# Designing a minibinder against a Draconibacterium PadR regulator

The target is a PadR family transcriptional regulator from Draconibacterium.

Target sequence: MHKISKELMGASSIPIILSILKKGDSYGYQIMGQLRELSKGRIEWKEGSLYPVLKKLENAGLIKSYWKIEGSQRPRKYYKLLDKGGKALKREKDDWDLMQSIFIKLWDTQESST

Starting binder sequence: SEEEEEEDLEEEFEYLMEQFDYMEEKADKLENPAELRARILKAYRLFVILKQNKDEDEETREKLYKRFKKALKDLKKAFEEEIEAEEEEED

A model of the two together, with the target as the first chain:
Amino acid sequence: MHKISKELMGASSIPIILSILKKGDSYGYQIMGQLRELSKGRIEWKEGSLYPVLKKLENAGLIKSYWKIEGSQRPRKYYKLLDKGGKALKREKDDWDLMQSIFIKLWDTQESST
Amino acid sequence: SEEEEEEDLEEEFEYLMEQFDYMEEKADKLENPAELRARILKAYRLFVILKQNKDEDEETREKLYKRFKKALKDLKKAFEEEIEAEEEEED
Repeated sequence: MHKISKELMGASSIPIILSILKKGDSYGYQIMGQLRELSKGRIEWKEGSLYPVLKKLENAGLIKSYWKIEGSQRPRKYYKLLDKGGKALKREKDDWDLMQSIFIKLWDTQESST
Repeated sequence: SEEEEEEDLEEEFEYLMEQFDYMEEKADKLENPAELRARILKAYRLFVILKQNKDEDEETREKLYKRFKKALKDLKKAFEEEIEAEEEEED
């Protein structure tokens, strides 16, 4: 099974996290689970990889955290996308859309014979 | 400083909650999750009291800080014991 490079995973972590939080507030393990599901188990964050990025995003004012007590009577730390984070996500999406469009054009020259 | 030490303990509590979230999502492997939850709630209550009483006198805050530090140490030990028990059951 092929794994994506650490460099590509690192570059994609911010837009992935911000995209997940744009859909709704979430907590660290839930964020990790969503990526695993979206990738059909092919891509997973390790705990040591995700939480430092979340801290950087919060320190930069792109997200915030808050404690919420679930019905299990225990606290859980949730993350919420902030307005500055939404603007940053738009820039990330535009950049990734540009790169994808370039790759599609370059690779489509080899798909003409179906 | 005391503010930096308090922030370090708060980050350790946050780290332990992240570890518990991971273990709880695999919860059918935990031997005694109720004990962990009780220790989490104890530590959380002290965490909240510290956050709400930042302007209290130094002696009062030092006593609360020591109680929070002990609660975290006990919680961390309980986590380590639960992880070891889970690994033995998988064998």

All structures and binding effects described here come from prediction, not from experiment.

## The tryptophan and its neighbouring loop

Round 1 makes four substitutions in the binder's first helix: F13W, E18I, F20V and E24A. F13 rests on the target's W67, E18 on its Y51 and F20 on its R74, while E24 pairs with target arginines R74 and R76. The variant scores below the starting design, which remains the template, the design on which the next round builds. No reliable binding pose emerges. Losing E24's charge may matter, but the four effects cannot be separated.

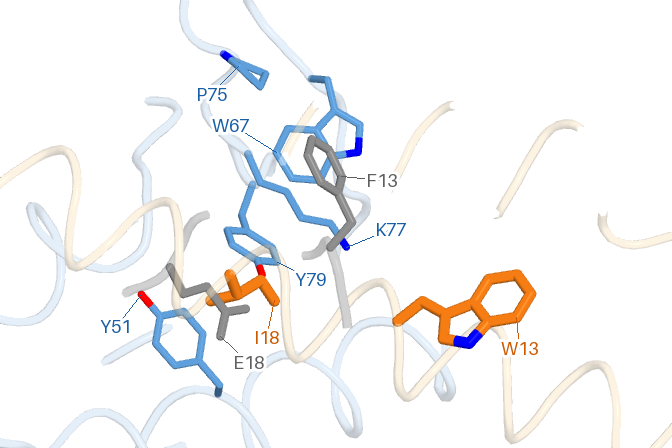
E18I and F13W near target Y51, W67 and K77, with old side chains in gray, new ones in orange and target residues in blue. Each close-up shows one of several predicted models, with close polar atoms joined by dashes; some don't hold up in repeat predictions, and the text doesn't count them.

Round 2 tries F47V alone, at a second-helix position that also leans on the target's W67. It scores below the template, and its placement becomes uncertain. Valine is probably too short to reach the indole ring, and its branched side chain is less comfortable in a helix.

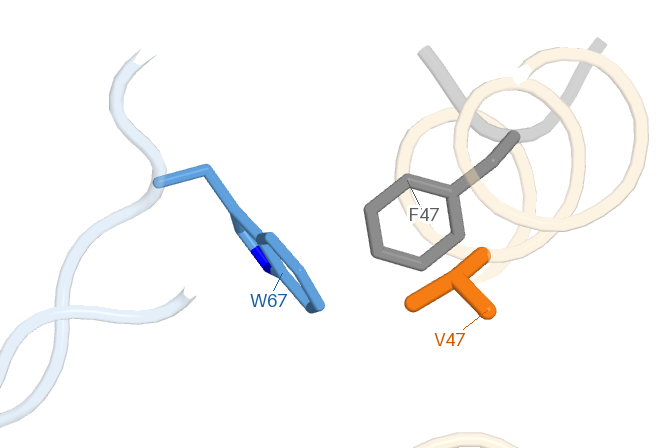
F47V beside target W67.

Round 3 combines F20L, E25R, L41A and Y44E. In the template, F20 touches target R74, E25 hydrogen-bonds to Y27 and lies against Y29, L41 meets Q73, and Y44 covers W67, I69 and P75. The result falls below the template, with no dependable pose. One plausible cost is placing a carboxylate on the largely nonpolar patch that the tyrosine covered.

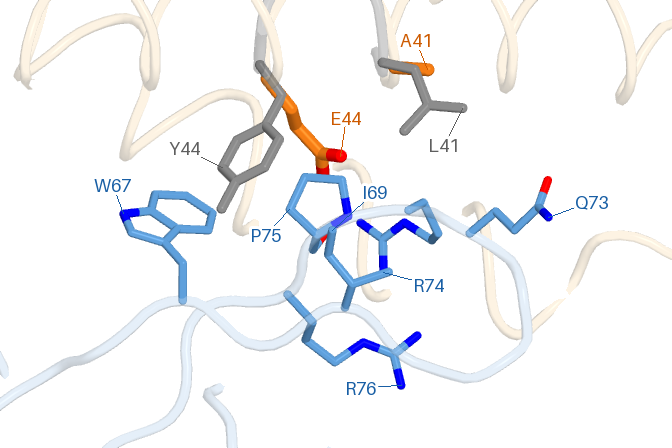
Y44E and L41A, overlaid on the earlier design's pose, near target W67, I69, Q73 and P75.

Round 4 introduces M17V, where the binder's methionine contacts target W67. This scores above the template and replaces it. Valine keeps the same contact, so the contacts alone do not explain the gain. A compact, less flexible side chain may simply fit better beside the ring.

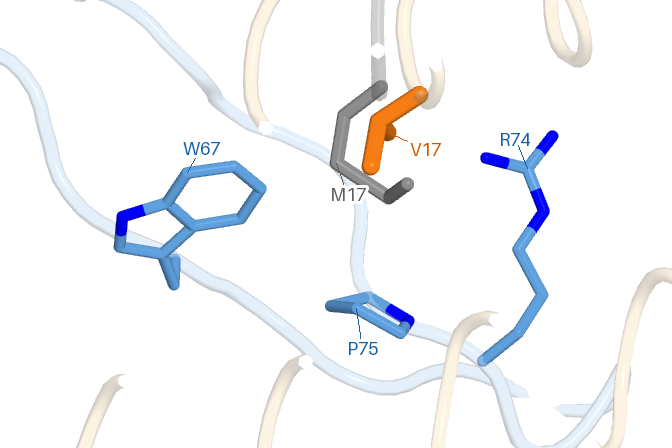
M17V with target W67, R74 and P75.

## The helical face and its edges

Round 5 pairs F13L with E18F, changing binder residues that lie against target W67 and Y51, respectively. The pair scores above the template and is carried forward. L13 still meets W67, while F18 reaches across G28, L50 and Y51 on the target's helices. Elsewhere, binder E10 gains a salt bridge to K77 and E14 a hydrogen bond to Y51, although E24 loses R76 and F47 draws away from W67. An aromatic ring likely suits the surface around G28 better than glutamate, but neither substitution is tested alone.

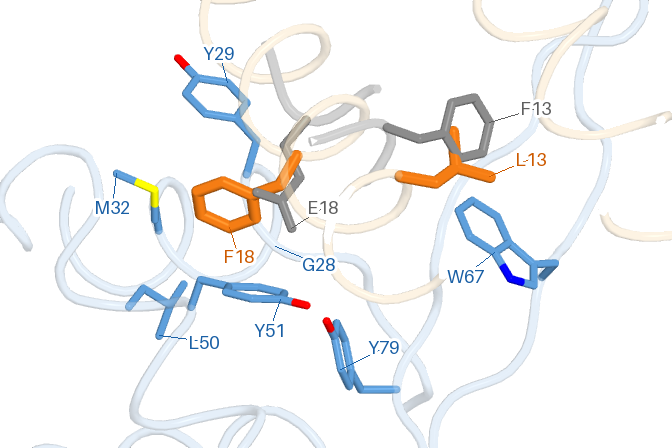
E18F and F13L among target G28, L50, Y51 and W67.

In round 6 the substitutions are E10D and Y22T. Binder E10 hydrogen-bonds to target W67 and pairs with K77, and Y22 spreads over target Y29, M32 and E47. The variant scores below the template. D10 makes no lasting contact, and T22 keeps only the target's E47, now with a hydrogen bond. Aspartate preserves the charge but is one methylene shorter, which suggests that reach matters at position 10.

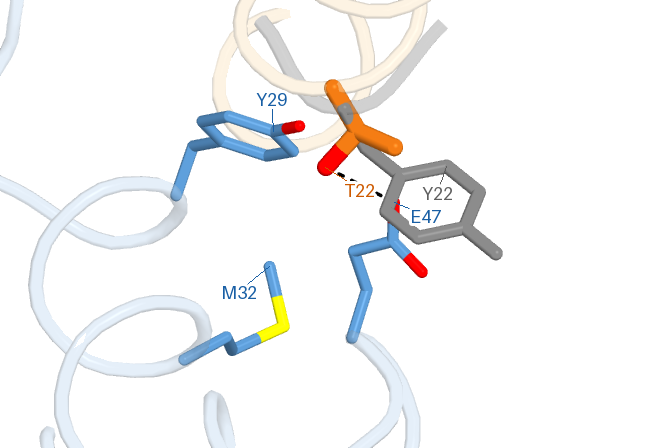
Y22T near target Y29, M32 and E47.

Round 7 brings F18M, D21E, K26E and R45L. Binder F18 occupies the patch by target G28 and Y51, D21 bridges R74 and R76, K26 touches Y29 and pairs with the target's E44, and R45 grazes Q73. This combination scores far below the template and cannot be placed reliably. Removing the ring, lengthening D21 and reversing the charge opposite target E44 could each contribute.

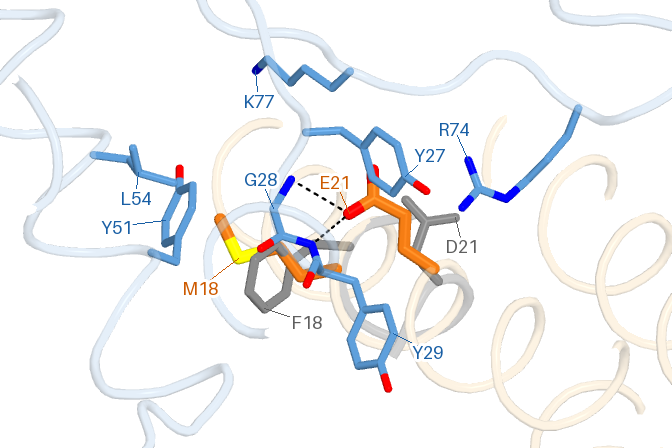
F18M and D21E with target G28, Y29, Y51 and R74.

Round 8 tests L13D, E14D, L41Q and F47Q. Binder L13 sits against target W67 and F47 just brushes it, while L41 meets Q73. E14 touches W67, hydrogen-bonds to Y51 and pairs with K55 and K77. The variant lands far below the template, without a trustworthy pose. Polar groups probably make poor cover for the tryptophan, and a shorter acid at 14 may miss its partners.

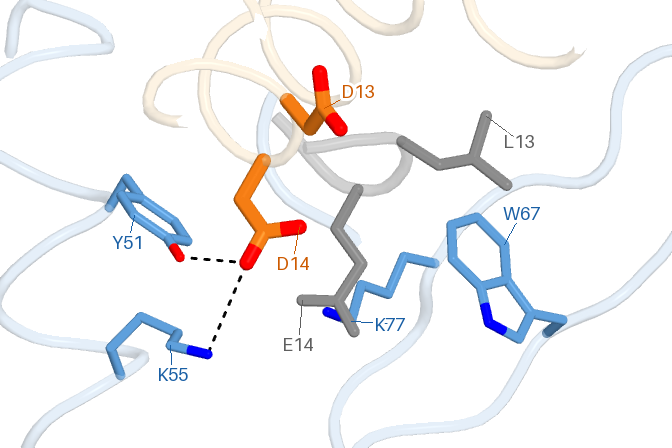
E14D and L13D near target Y51, K55, W67 and K77.

## Charged side chains and aromatic patches

Round 9 makes Y22K, R37D and Y44H. Binder Y22 lies over target Y29, M32 and E47, R37 runs alongside R74, and Y44 covers W67, I69 and P75. Together they score above the template and are adopted. K22 keeps Y29 and forms a salt bridge to target E47, D37 pairs with R74, and H44 retains the tyrosine's partners. Binder E14 shifts its hydrogen bond from Y51 to Y79 and loses K55. Better charge matching is a likely reason for the gain, particularly where an acid replaces an arginine facing another arginine.

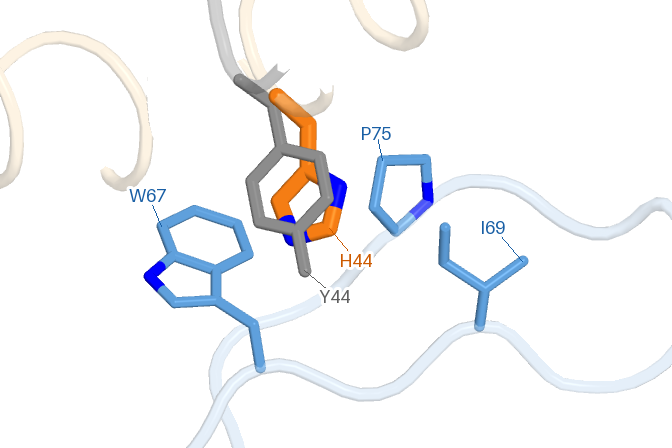
Y44H against target W67, I69 and P75.

Round 10 tries E25N and A34D. Binder E25 touches and hydrogen-bonds to target Y29, whereas A34 has no regular partner on the target. The variant scores about level with the template, which is retained. N25 stays against Y29 without the hydrogen bond, and D34 remains out of contact, so that bond seems to contribute little.

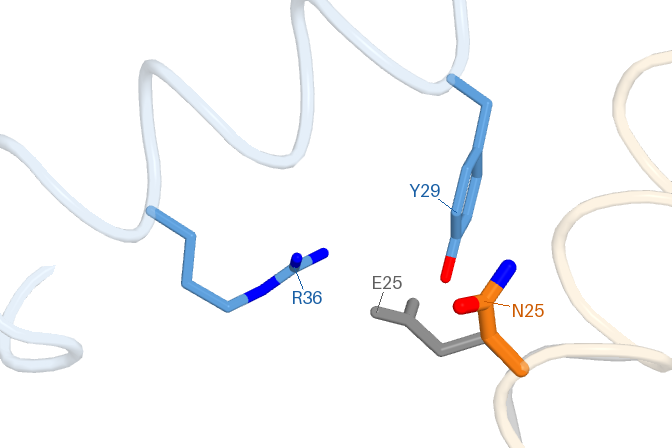
E25N near target Y29 and R36.

Round 11 combines F18L, I40N and H44R. Binder F18 now contacts target G28, Y29, M32, E47 and Y51, I40 rests on R74 and P75, and H44 covers W67, I69 and P75. The variant scores far below the template, and its pose is unresolved. Leucine may not fill the ring's space, while the other two substitutions bring an amide and a positive charge to a nonpolar patch flanked by arginines.

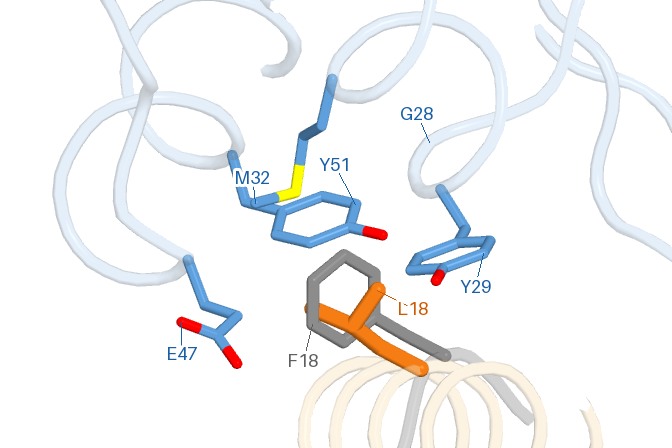
F18L among target G28, Y29, M32, E47 and Y51.

Round 12 introduces Y15R, L36V, F47Y and I83V. Binder Y15 only skims the target's E47, and binder F47 contacts W67. Neither L36 nor I83, which is in the third helix, engages the target consistently. The set scores above the template and takes its place. R15 lies against Y51, Y47 keeps W67, and both valines stay clear of the interface. Binder E10 settles against K77, while K22 loses its salt bridge. Arginine against an aromatic ring is often favorable, though changes within the binder's own fold could also account for the gain.

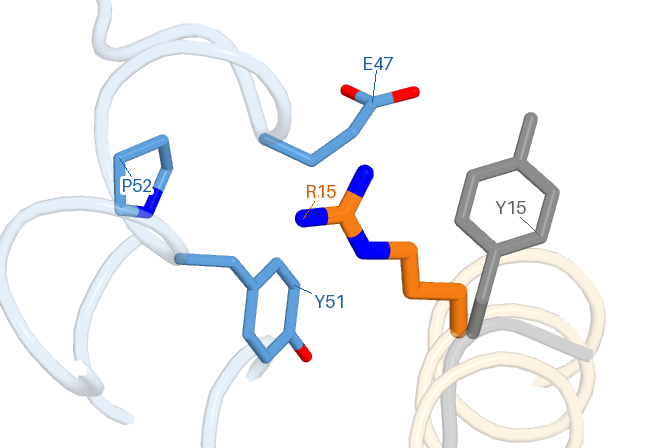
Y15R beside target E47, Y51 and P52.

Round 13 makes E11R, F20Y, D37Y and I40V. Binder E11 pairs with target K55 and D37 with R74, while F20 touches R74 and I40 both R74 and P75. The outcome is far below the template. R11 moves onto Y51, Y20 keeps R74, and V40 holds only P75. Y37 lies along Q73 and R74 and hydrogen-bonds to the backbone of S72. These new contacts apparently cannot make up for giving away two salt bridges to a positively charged surface.

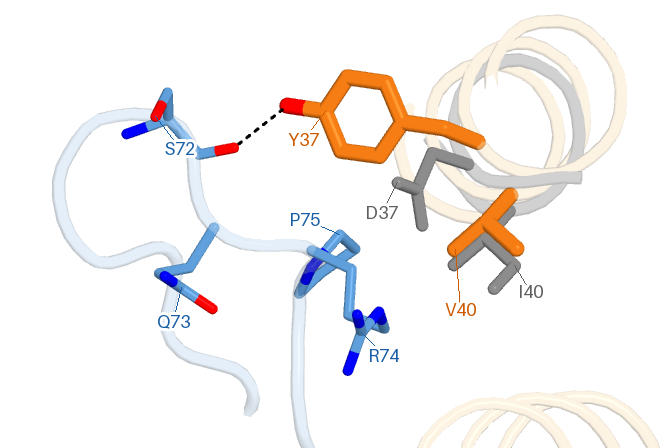
D37Y and I40V by target S72, Q73, R74 and P75.

## The first helix from the strands to the helical face

Round 14 changes only E10S. The binder's glutamate lies against target W67 and K77, hydrogen-bonding to the first and forming a salt bridge with the second. Serine scores far below the template and leaves the complex poorly defined. Here the loss belongs to one position, probably because serine has neither the length nor the charge to serve both partners.

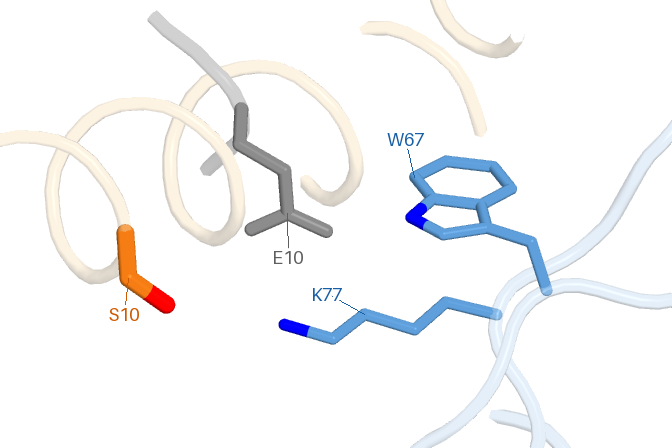
E10S, overlaid on the earlier design's pose, with target W67 and K77.

Round 15 couples E10Y with E24V, replacing the binder glutamates that pair with target K77 and R74, respectively. This too scores far below the template, with no convincing pose. Tyrosine has length but no negative charge, so bulk seems a poor replacement at 10, although the loss of E24's salt bridge may share the blame.

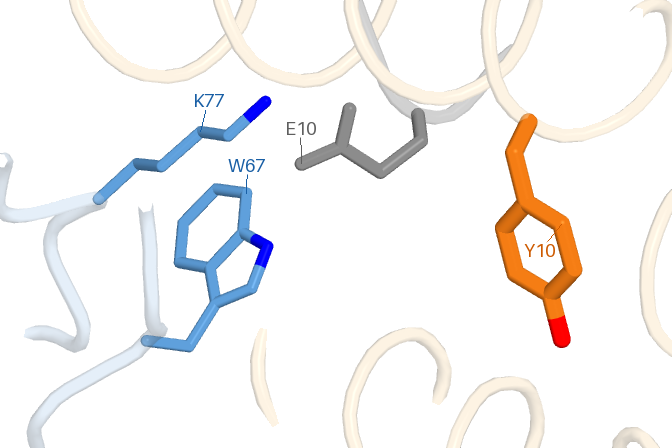
E10Y, overlaid on the earlier design's pose, with target W67 and K77.

Round 16 tries L16V and Q19R. Binder L16 makes no persistent target contact, and Q19 hydrogen-bonds to the target's E47. The pair scores above the template and is kept. V16 stays off the interface, V17 eases away from R74, and R19 lies against target E47 in a salt bridge. Turning a neutral hydrogen bond into a charge pair is the likelier explanation, though an indirect effect of V16 remains possible.

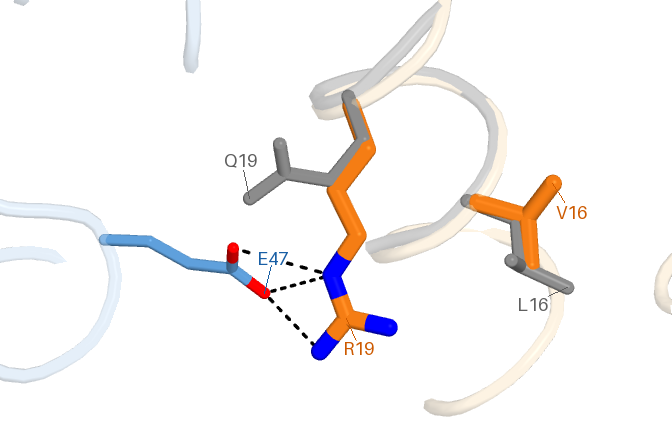
Q19R and L16V, shown with target E47.

Round 17 combines E10D, R15E and V17L. Binder E10 engages target W67 and K77, R15 lies on Y51 and now pairs with target E47, and V17 lightly brushes W67, R74, P75 and R76. The variant scores far below the template and has no well-determined pose. It shortens the acid at 10, sets a negative charge against the target's glutamate and may crowd position 17, and any of these could hurt.

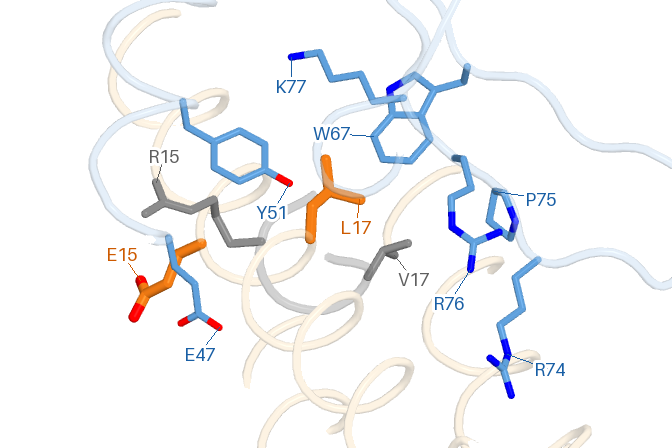
V17L and R15E among target E47, Y51, W67, R74 and P75.

## The resulting interface

The best design is the round 16 template, which accumulates the substitutions from rounds 4, 5, 9, 12 and 16. It scores far above the starting design, and its interface is predicted with confidence.

Final binder sequence: SEEEEEEDLEEELERVVFRFDKMEEKADKLENPAEVDARILKAHRLYVILKQNKDEDEETREKLYKRFKKALKDLKKAFEEEVEAEEEEED

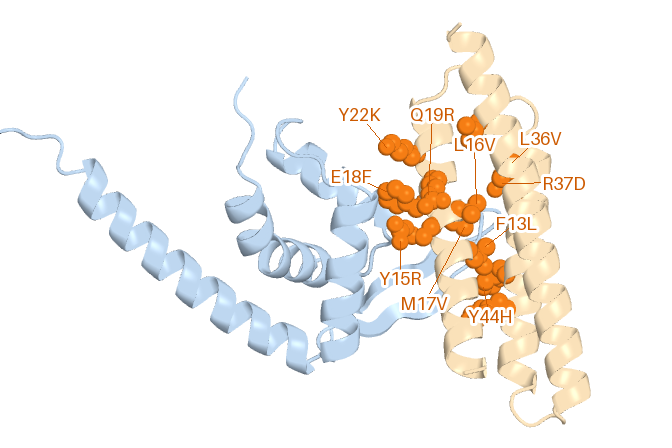
The whole final complex, with the target in pale blue, the binder in pale orange and side chains that differ from the start as orange spheres.

The predictions favor a binder that surrounds the target's W67 with L13 from the first helix and the rings of H44 and Y47 from the second, with a compact valine nearby at 17. Binder I40 extends this cover to P75. On the target's helical face they favor phenylalanine at binder position 18, spanning G28, Y29, M32 and Y51.

Around these patches, the models prefer matched charges. Binder E10 and E14 pair with target K77, E11 with K55, and D21, E24 and D37 with R74, with D21 also reaching R76. The target's acidic E47 calls for the opposite charge, supplied by binder R15 and R19.

The predictions argue against shortening or neutralizing E10, removing the ring at binder position 47 or 18, placing acids on the nonpolar patch around W67, and giving up the acids that face the target's lysines and arginines. Single substitutions support the preferences at binder positions 10, 17 and 47 most directly, while the rest are inferred from combined changes and modelled contacts.